# Fitting a nanobody to Cys-tRNA(Pro) deacylase

A glycine, the one residue without a side chain, lies in a strand at the binding site of this target, an actinomycete Cys-tRNA(Pro) deacylase of the YbaK/EbsC family. The binder is a nanobody. All structures and binding changes here are predictions, not measurements.

Target sequence: MTDQQPSNPALDALAASGLDYRIVRHGRVNSLEEAAKARGVEPGRIVKSMVVKTGDTYGLVLVPGLRKISWPKFRAALGVNKAAMPQADEARELTGFERGTITPFGTKTKLPVIADSHIGPGEVSIGAGEHGVTALLDAQAMFDYLGARVIDVTDEE

Starting nanobody: DVQLVESGGGLVQAGGSLRLSCAASGFAFFFTVMYWGRQAPGKGREWVSGIDSNGRTTAYASSVKGRFTISRDNAKNTLYLQMNNLKPEDTALYYCVKVPSYELPENPLPPGDAYWGQGTQVTVSS

Predicted complex (target, then binder):
């Protein structure tokens, strides 16, 4: 048996996780609405993974579609005075993933995960390390597997 | 400002137990790998135990494995060390140590930019 597909650390991590998931592959999308259509989900069920830096530490924040990070809520929840997203090449070095493909599964560096409390229960879509490659899985099962801390850290867009 | 404040040390008979605490502030504790270290009289600093940011991966020096338990409460920004079956050889100044986020909990040589607290004295009488 010959498998010509290149290795994808996110897919490898999902396969090793024991989680119930399915993969949706689609062509290029240029908006949240296009992604939602391509994946067959509502826009608010698309979970974006964003690298955050505070001082000399980093983490991932899982943010549902139609919402954005609230820096005041984030700083208060973590007890810090400053927080921001790092430069794109810094995030790539930490995660091993290009901008727009970042996922908590299979990152080069193990990163703590915060999940926004507005994601809520049920199936979500999350990136899987390549453009047009996504995983659909239960949000709570994913949070439990990742050891995510669930906190209100977003505002509506 | 980073602050690490250790407490819970004291004088205890061999075979006894102590629980050390470290109150952390001034940084994102949940994002941070934490260690306990110690320095016995006449010796250099020694790594004792490490714990990853979410508490799921822990590691111990061979001299304390099975007797000490590291834990953390991320809601309270507090690191703990439960020390059981204490021996006179455990007598030391015990430190809470903040390490860079990229470090593994099992690295026995804390990097030079690790931040060490003031320490809490543990004295085990024979």

Numbering is sequential along each chain, with no antibody scheme. Every mutation is in the binder, and each variant is compared with the parent sequence, the best design so far.

At the start, the binder's CDR1 loop sets Phe31 against the target's Gly59 and nearby residues, including Phe74, Leu78, Pro112 and Ile114, with Phe30 alongside. The binder's Asp52 and Lys98 form salt bridges with target Lys110 and Asp56, respectively.

## CDR1 and the neighbouring loops

How does Phe27→Trp + Ala28→Gln change binding?

Prediction: It erodes binding severely. In the parent, Phe27 grazes the target's Leu78 and Val80, and Ala28 rests on Leu78. The variant has no reliable bound structure. Extra bulk or a polar amide may suit this greasy edge poorly, but the two mutations cannot be separated.

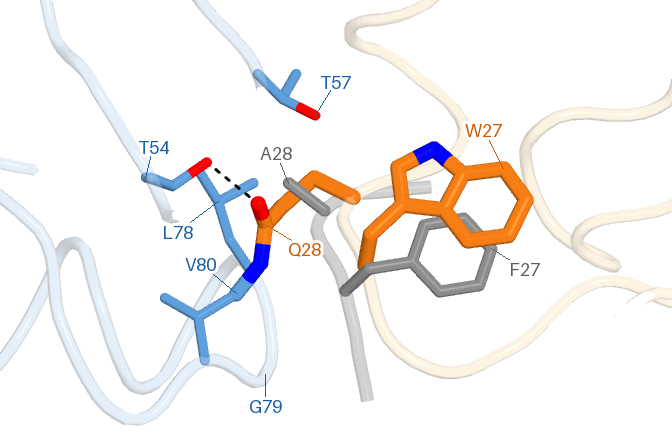
Phe27→Trp + Ala28→Gln near target Leu78 and Val80, with old side chains gray, new ones orange and target residues blue. These views use one predicted model apiece and draw its polar contacts as dashes; the text counts only contacts that most of the models share.

Does Arg56→Gln + Tyr102→Gln impair binding?

Prediction: No, it improves binding greatly. Arg56 in CDR2 hydrogen-bonds to the backbone of target Asp144 and Tyr145, whereas Gln56 only brushes that region. In CDR3, Tyr102 has no stable contact, but Gln102 lies against target Thr57 and Tyr58 and hydrogen-bonds to the Tyr58 backbone. The binder's Phe31 also gains target Val52. An amide suits exposed strand backbone, which may explain the gain, though neither mutation is tested alone. This variant becomes the parent.

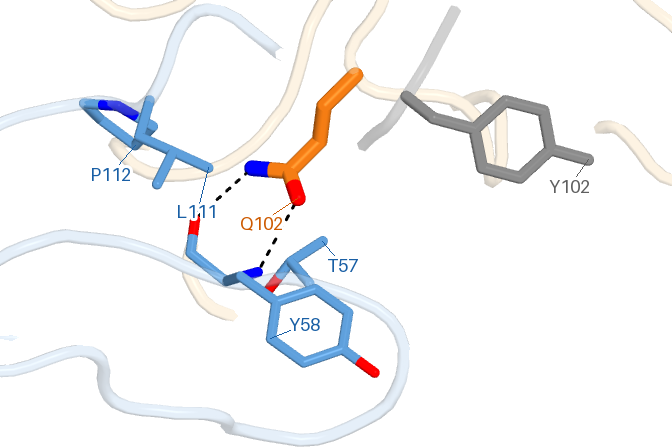
Tyr102→Gln beside target Thr57 and Tyr58.

What is the expected affinity change for Phe27→Val + Phe30→Leu?

Prediction: A large decrease. Val27, like Phe27, only skims the target around Leu78 and Val80. Phe30 covers target Pro112, Val113, Ile114 and Arg149, while Leu30 keeps only Arg149 and picks up Leu78. Leucine probably lacks the reach and flat face to cover that strand, although Val27 may share the blame.

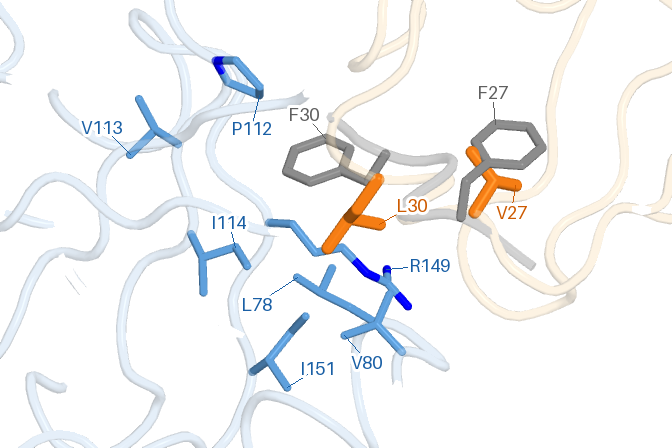
Phe27→Val + Phe30→Leu with target Leu78, Pro112, Ile114 and Arg149.

Is the Phe31→Tyr + Gln56→Asn variant a poorer binder than the parent sequence?

Prediction: Yes, far poorer. No dependable binding position emerges. Gln56 has only glancing contacts to lose, whereas Phe31 sits in a largely nonpolar pocket, where an added hydroxyl could be crowded or lack a partner. That makes Tyr31 the likelier cause.

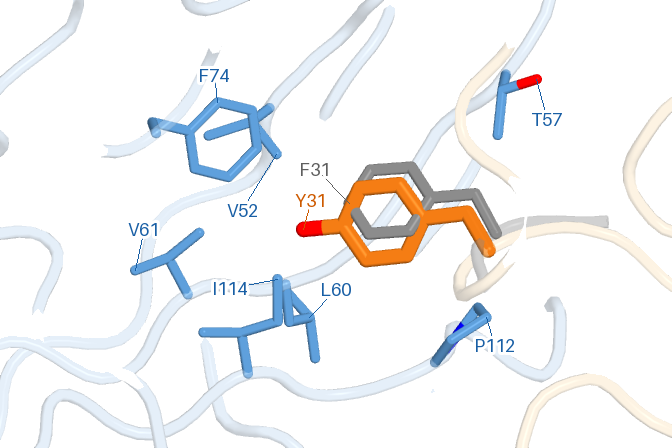
Phe31→Tyr among target Val52, Phe74, Pro112 and Ile114.

## The edge around target Leu78 and Thr57

By your best estimate, does Phe27→Tyr + Ala28→Leu strengthen, weaken or preserve binding?

Prediction: Weakens it greatly, by this estimate. Tyr27 grazes only target Val80. Leu28 extends alanine's contact with Leu78 to Thr54 and Val80, but the binder's Phe31 loses target Phe74 and Leu78. The larger residue seems to gain surface at Phe31's expense.

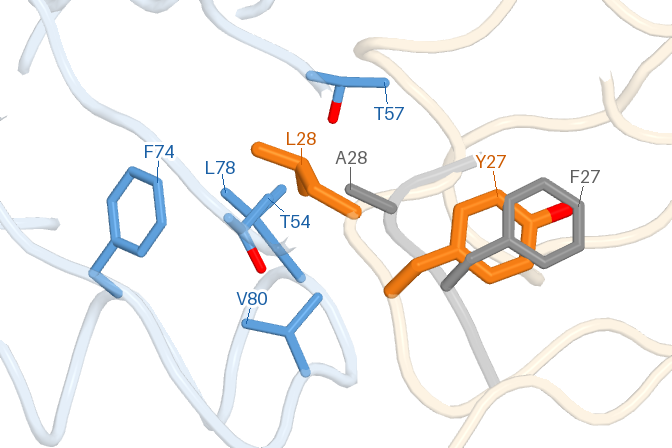
Phe27→Tyr + Ala28→Leu near target Thr54, Leu78 and Val80.

Briefly, what does Ala28→Ile + Gln56→Lys do to binding?

Prediction: It erodes binding sharply. Ile28 reaches target Thr54, Phe74 and Val80 as well as Leu78, and again the binder's Phe31 loses Leu78. Lys56 replaces light contacts with a hydrogen bond to the target's Asp144 backbone and packing against Gly147. Both new residues touch more of the target, so the loss may reflect a less well seated Phe31.

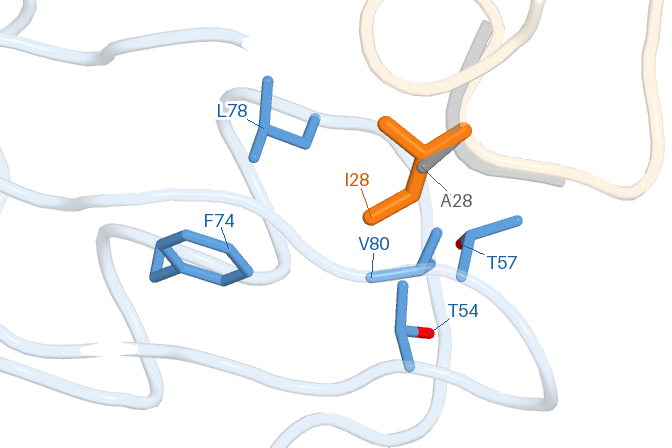
Ala28→Ile beside target Thr54, Phe74, Leu78 and Val80.

Is binding impaired by Ala28→Phe + Thr32→Asp?

Prediction: Yes, severely. The binder shifts, and Phe28 takes over much of Phe31's pocket, including target Gly59, Phe74 and Ile114. Phe31 loses target Val52, Thr54 and Thr57 and meets Lys110 instead, while the binder's Ser25 and Gly26 gain contacts around target Leu78 and Gly79. Asp32 gives up threonine's light touch on target Thr57. The two rings appear to compete for one pocket, and Asp32 may also be repelled by target Asp56.

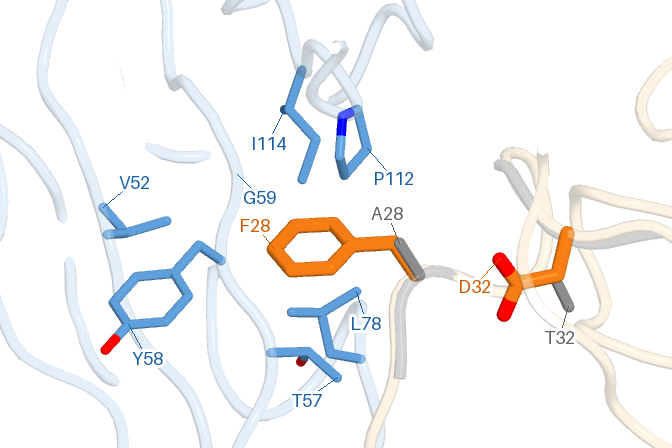
Ala28→Phe + Thr32→Asp near target Gly59, Leu78 and Ile114, with the old binder laid onto the new pose.

What affinity change is expected from Phe27→Leu + Thr32→Arg?

Prediction: A clear decrease. Leu27 keeps the same faint contacts with target Leu78 and Val80. Arg32 presses on target Thr57, which Thr32 only brushes, and forms a salt bridge with Asp56. These contacts do not explain the loss; perhaps Phe27 helps shape the binder's own loop.

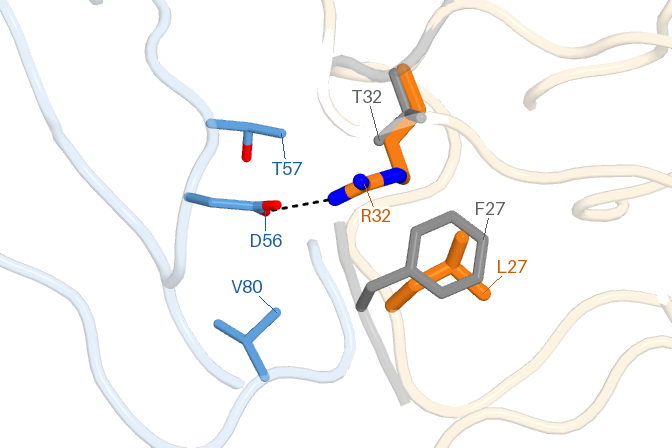
Phe27→Leu + Thr32→Arg with target Asp56, Thr57 and Val80.

## The Gly59 pocket and the Pro112 patch

Does Phe31→Glu + Pro100→Lys make a poorer binder than the parent sequence?

Prediction: Yes, a much poorer one, with no trustworthy placement on the target. Pro100 in CDR3 only grazes target Asp56, a plausible partner for lysine. Glu31, however, would bring a charge into the nonpolar pocket, and the cost of shedding its water could outweigh any such benefit.

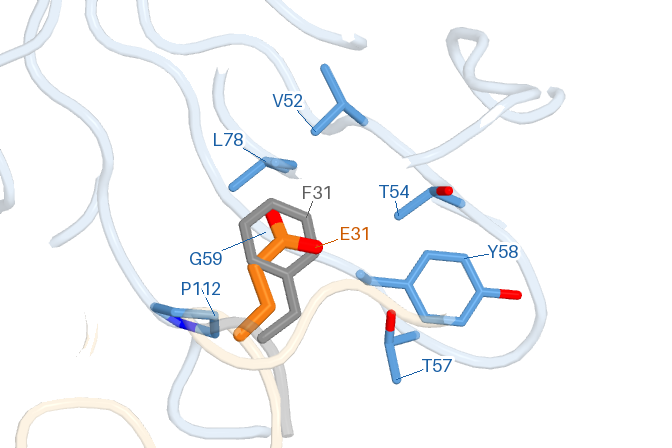
Phe31→Glu near target Val52, Gly59, Leu78 and Pro112, with the variant laid onto the earlier design's pose.

Would you estimate that Phe31→Ala + Asn54→Gly strengthens, weakens or preserves binding?

Prediction: Weakens it greatly. The variant finds no convincing bound position. Alanine would leave most of Phe31's pocket empty. Glycine removes the CDR2 side chain that hydrogen-bonds to the target's Leu146 backbone and lies against Gly147. Either loss could matter.

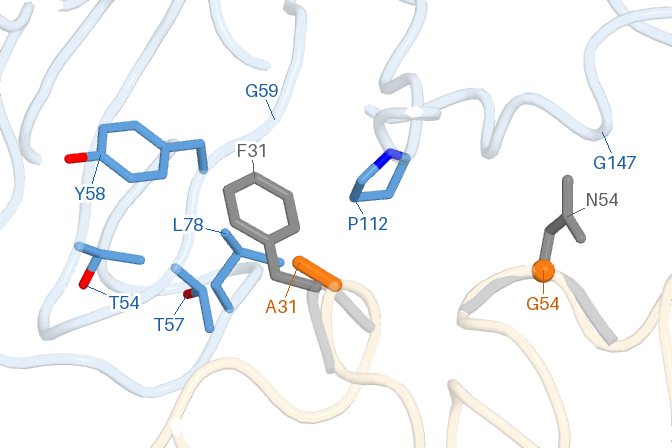
Phe31→Ala + Asn54→Gly with target Gly59, Leu78 and Gly147, the variant laid onto the earlier design's pose.

In short, how does Phe30→Val + Leu104→Pro affect binding?

Prediction: It erodes binding badly, leaving no reliable complex. Valine is probably too short to span target Pro112, Ile114 and Arg149 as Phe30 does. Leu104 makes only slight contact with target Lys110, but a proline there could reshape CDR3.

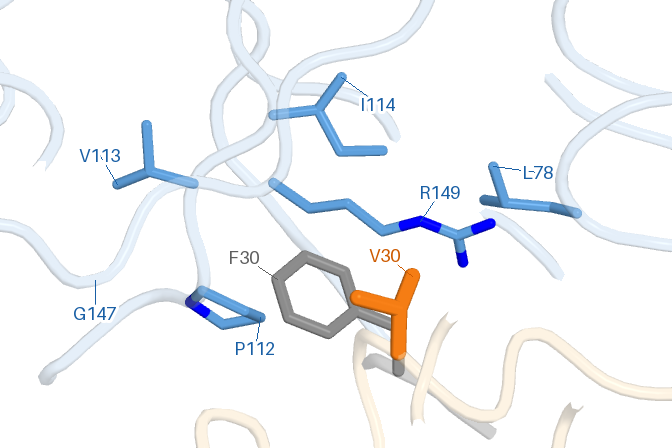
Phe30→Val near target Pro112, Val113, Ile114 and Arg149.

Does Phe30→His + Gln102→Thr impair binding?

Prediction: Yes, heavily, and the binder's placement becomes uncertain. Histidine keeps a ring but is smaller and more polar, a likely mismatch for target Pro112 and Ile114. Threonine may be too short to make Gln102's hydrogen bond to the target's Tyr58 backbone.

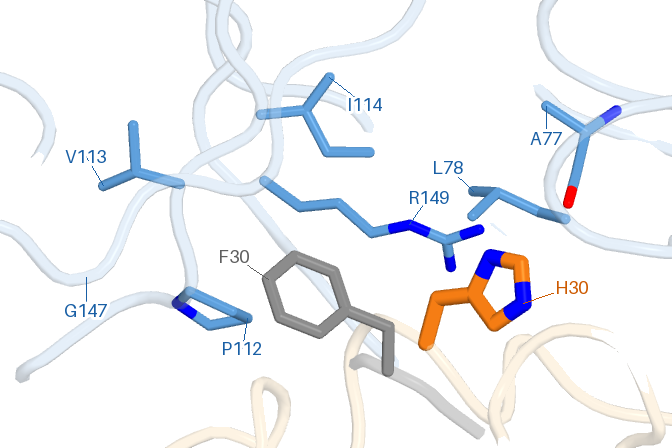
Phe30→His near target Pro112, Ile114 and Arg149.

What is the expected affinity change for Phe30→Tyr + Phe31→Ile?

Prediction: A large decrease, with no well-defined complex. Tyr30 retains an aromatic ring for the target's Pro112 patch. Ile31 is hydrophobic but branched, and may be unable to lie over target Gly59 as a flat ring can.

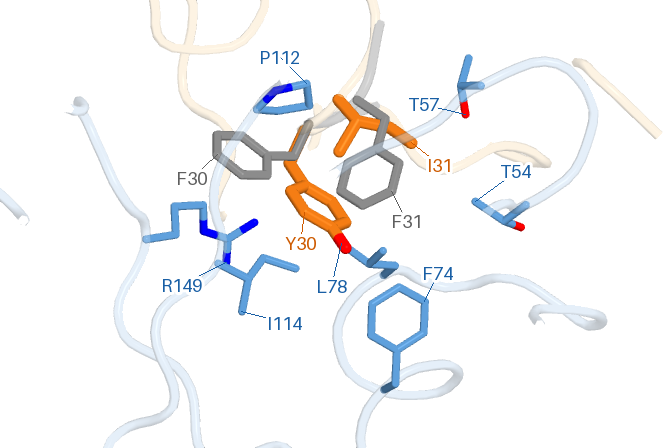
Phe30→Tyr + Phe31→Ile with target Phe74, Pro112, Ile114 and Arg149, the variant laid onto the earlier design's pose.

Is Phe31→His + Gln102→Tyr a poorer binder than the parent sequence?

Prediction: Yes, far poorer, and no credible bound structure appears. Restoring Tyr102 removes the amide that bonds to target Tyr58. The starting design does dock with Tyr102, however, which points to the smaller, polar His31 ring as a poor match for the pocket.

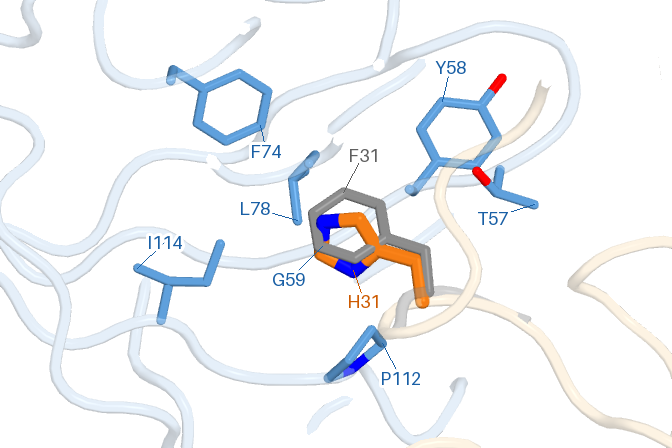
Phe31→His among target Gly59, Phe74, Leu78 and Ile114, with the variant laid onto the earlier design's pose.

## CDR3 and the surface around target Lys110

What is your best estimate for Ser101→Lys + Pro105→Val: stronger, weaker or preserved binding?

Prediction: Clearly stronger, by this estimate. Neither CDR3 position holds a steady contact with the target before or after, so contacts do not explain the gain. A change in loop shape or overall charge is possible. This variant becomes the parent.

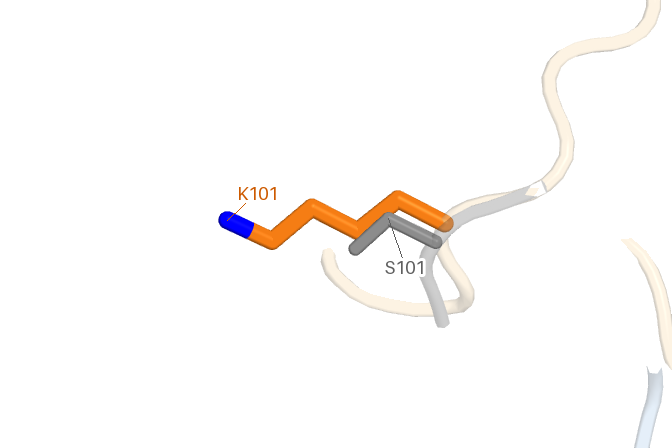
Ser101→Lys, with no target residue close enough to be drawn.

How does Phe30→Tyr + Asp52→Pro change binding?

Prediction: It erodes binding severely. Tyr30 keeps target Pro112, Ile114 and Arg149, adds Leu78, and hydrogen-bonds to the backbone of Val113 and Arg149. Pro52 loses aspartate's salt bridge to target Lys110, although the binder's Lys98 regains its bridge to target Asp56. Since tyrosine appears to fit, the broken Lys110 pairing or a proline-distorted CDR2 is the likelier cause.

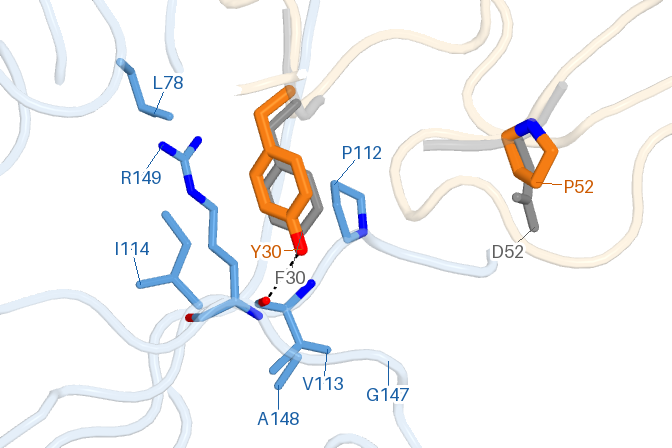
Phe30→Tyr + Asp52→Pro, with target Pro112, Val113, Ile114 and Arg149.

## The whole interface

The best design carries Arg56→Gln + Ser101→Lys + Tyr102→Gln + Pro105→Val. It is predicted to bind far better than the start, with a confidently modelled interface.

Final nanobody: DVQLVESGGGLVQAGGSLRLSCAASGFAFFFTVMYWGRQAPGKGREWVSGIDSNGQTTAYASSVKGRFTISRDNAKNTLYLQMNNLKPEDTALYYCVKVPKQELVENPLPPGDAYWGQGTQVTVSS

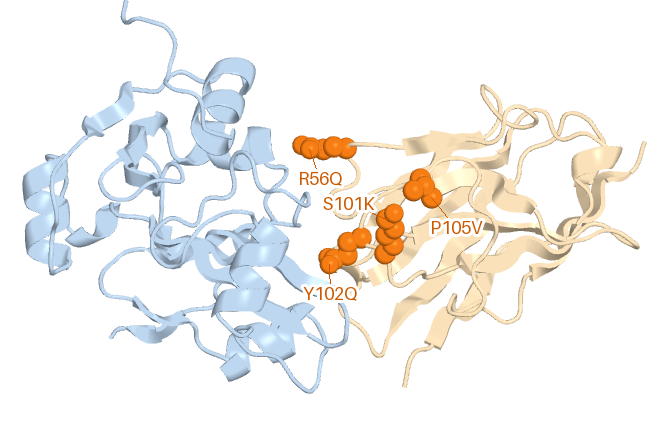
The final complex, with the target pale blue, the binder pale orange and side chains that differ from the start as orange spheres.

Because mutations come in pairs, every lesson about a single position is an inference. The predictions favor phenylalanine at binder position 31, filling the pocket formed by target Val52, Gly59, Phe74, Leu78, Pro112 and Ile114. They also favor a large aromatic ring at position 30 across target Pro112, Val113, Ile114 and Arg149. Phenylalanine is best supported there, and tyrosine remains unresolved.

Around that core, they favor an acid at binder position 52 for target Lys110, and amides at 54 and 102 for the backbone of target Leu146 and Tyr58. The binder's Ser53 and framework Asn74 add contacts with target Pro112 and Arg149, respectively. Gln56, Lys101 and Val105 accompany predicted gains with little or no direct contact.

The predictions disfavor smaller, branched, polar or charged replacements for Phe31, smaller residues at 30, and bulk at 28, which seems to unseat Phe31. Every variant replacing Phe27 or Thr32 also fares worse. On this target, added contacts appear to be worth little if they disturb the pair of phenylalanines at binder positions 30 and 31.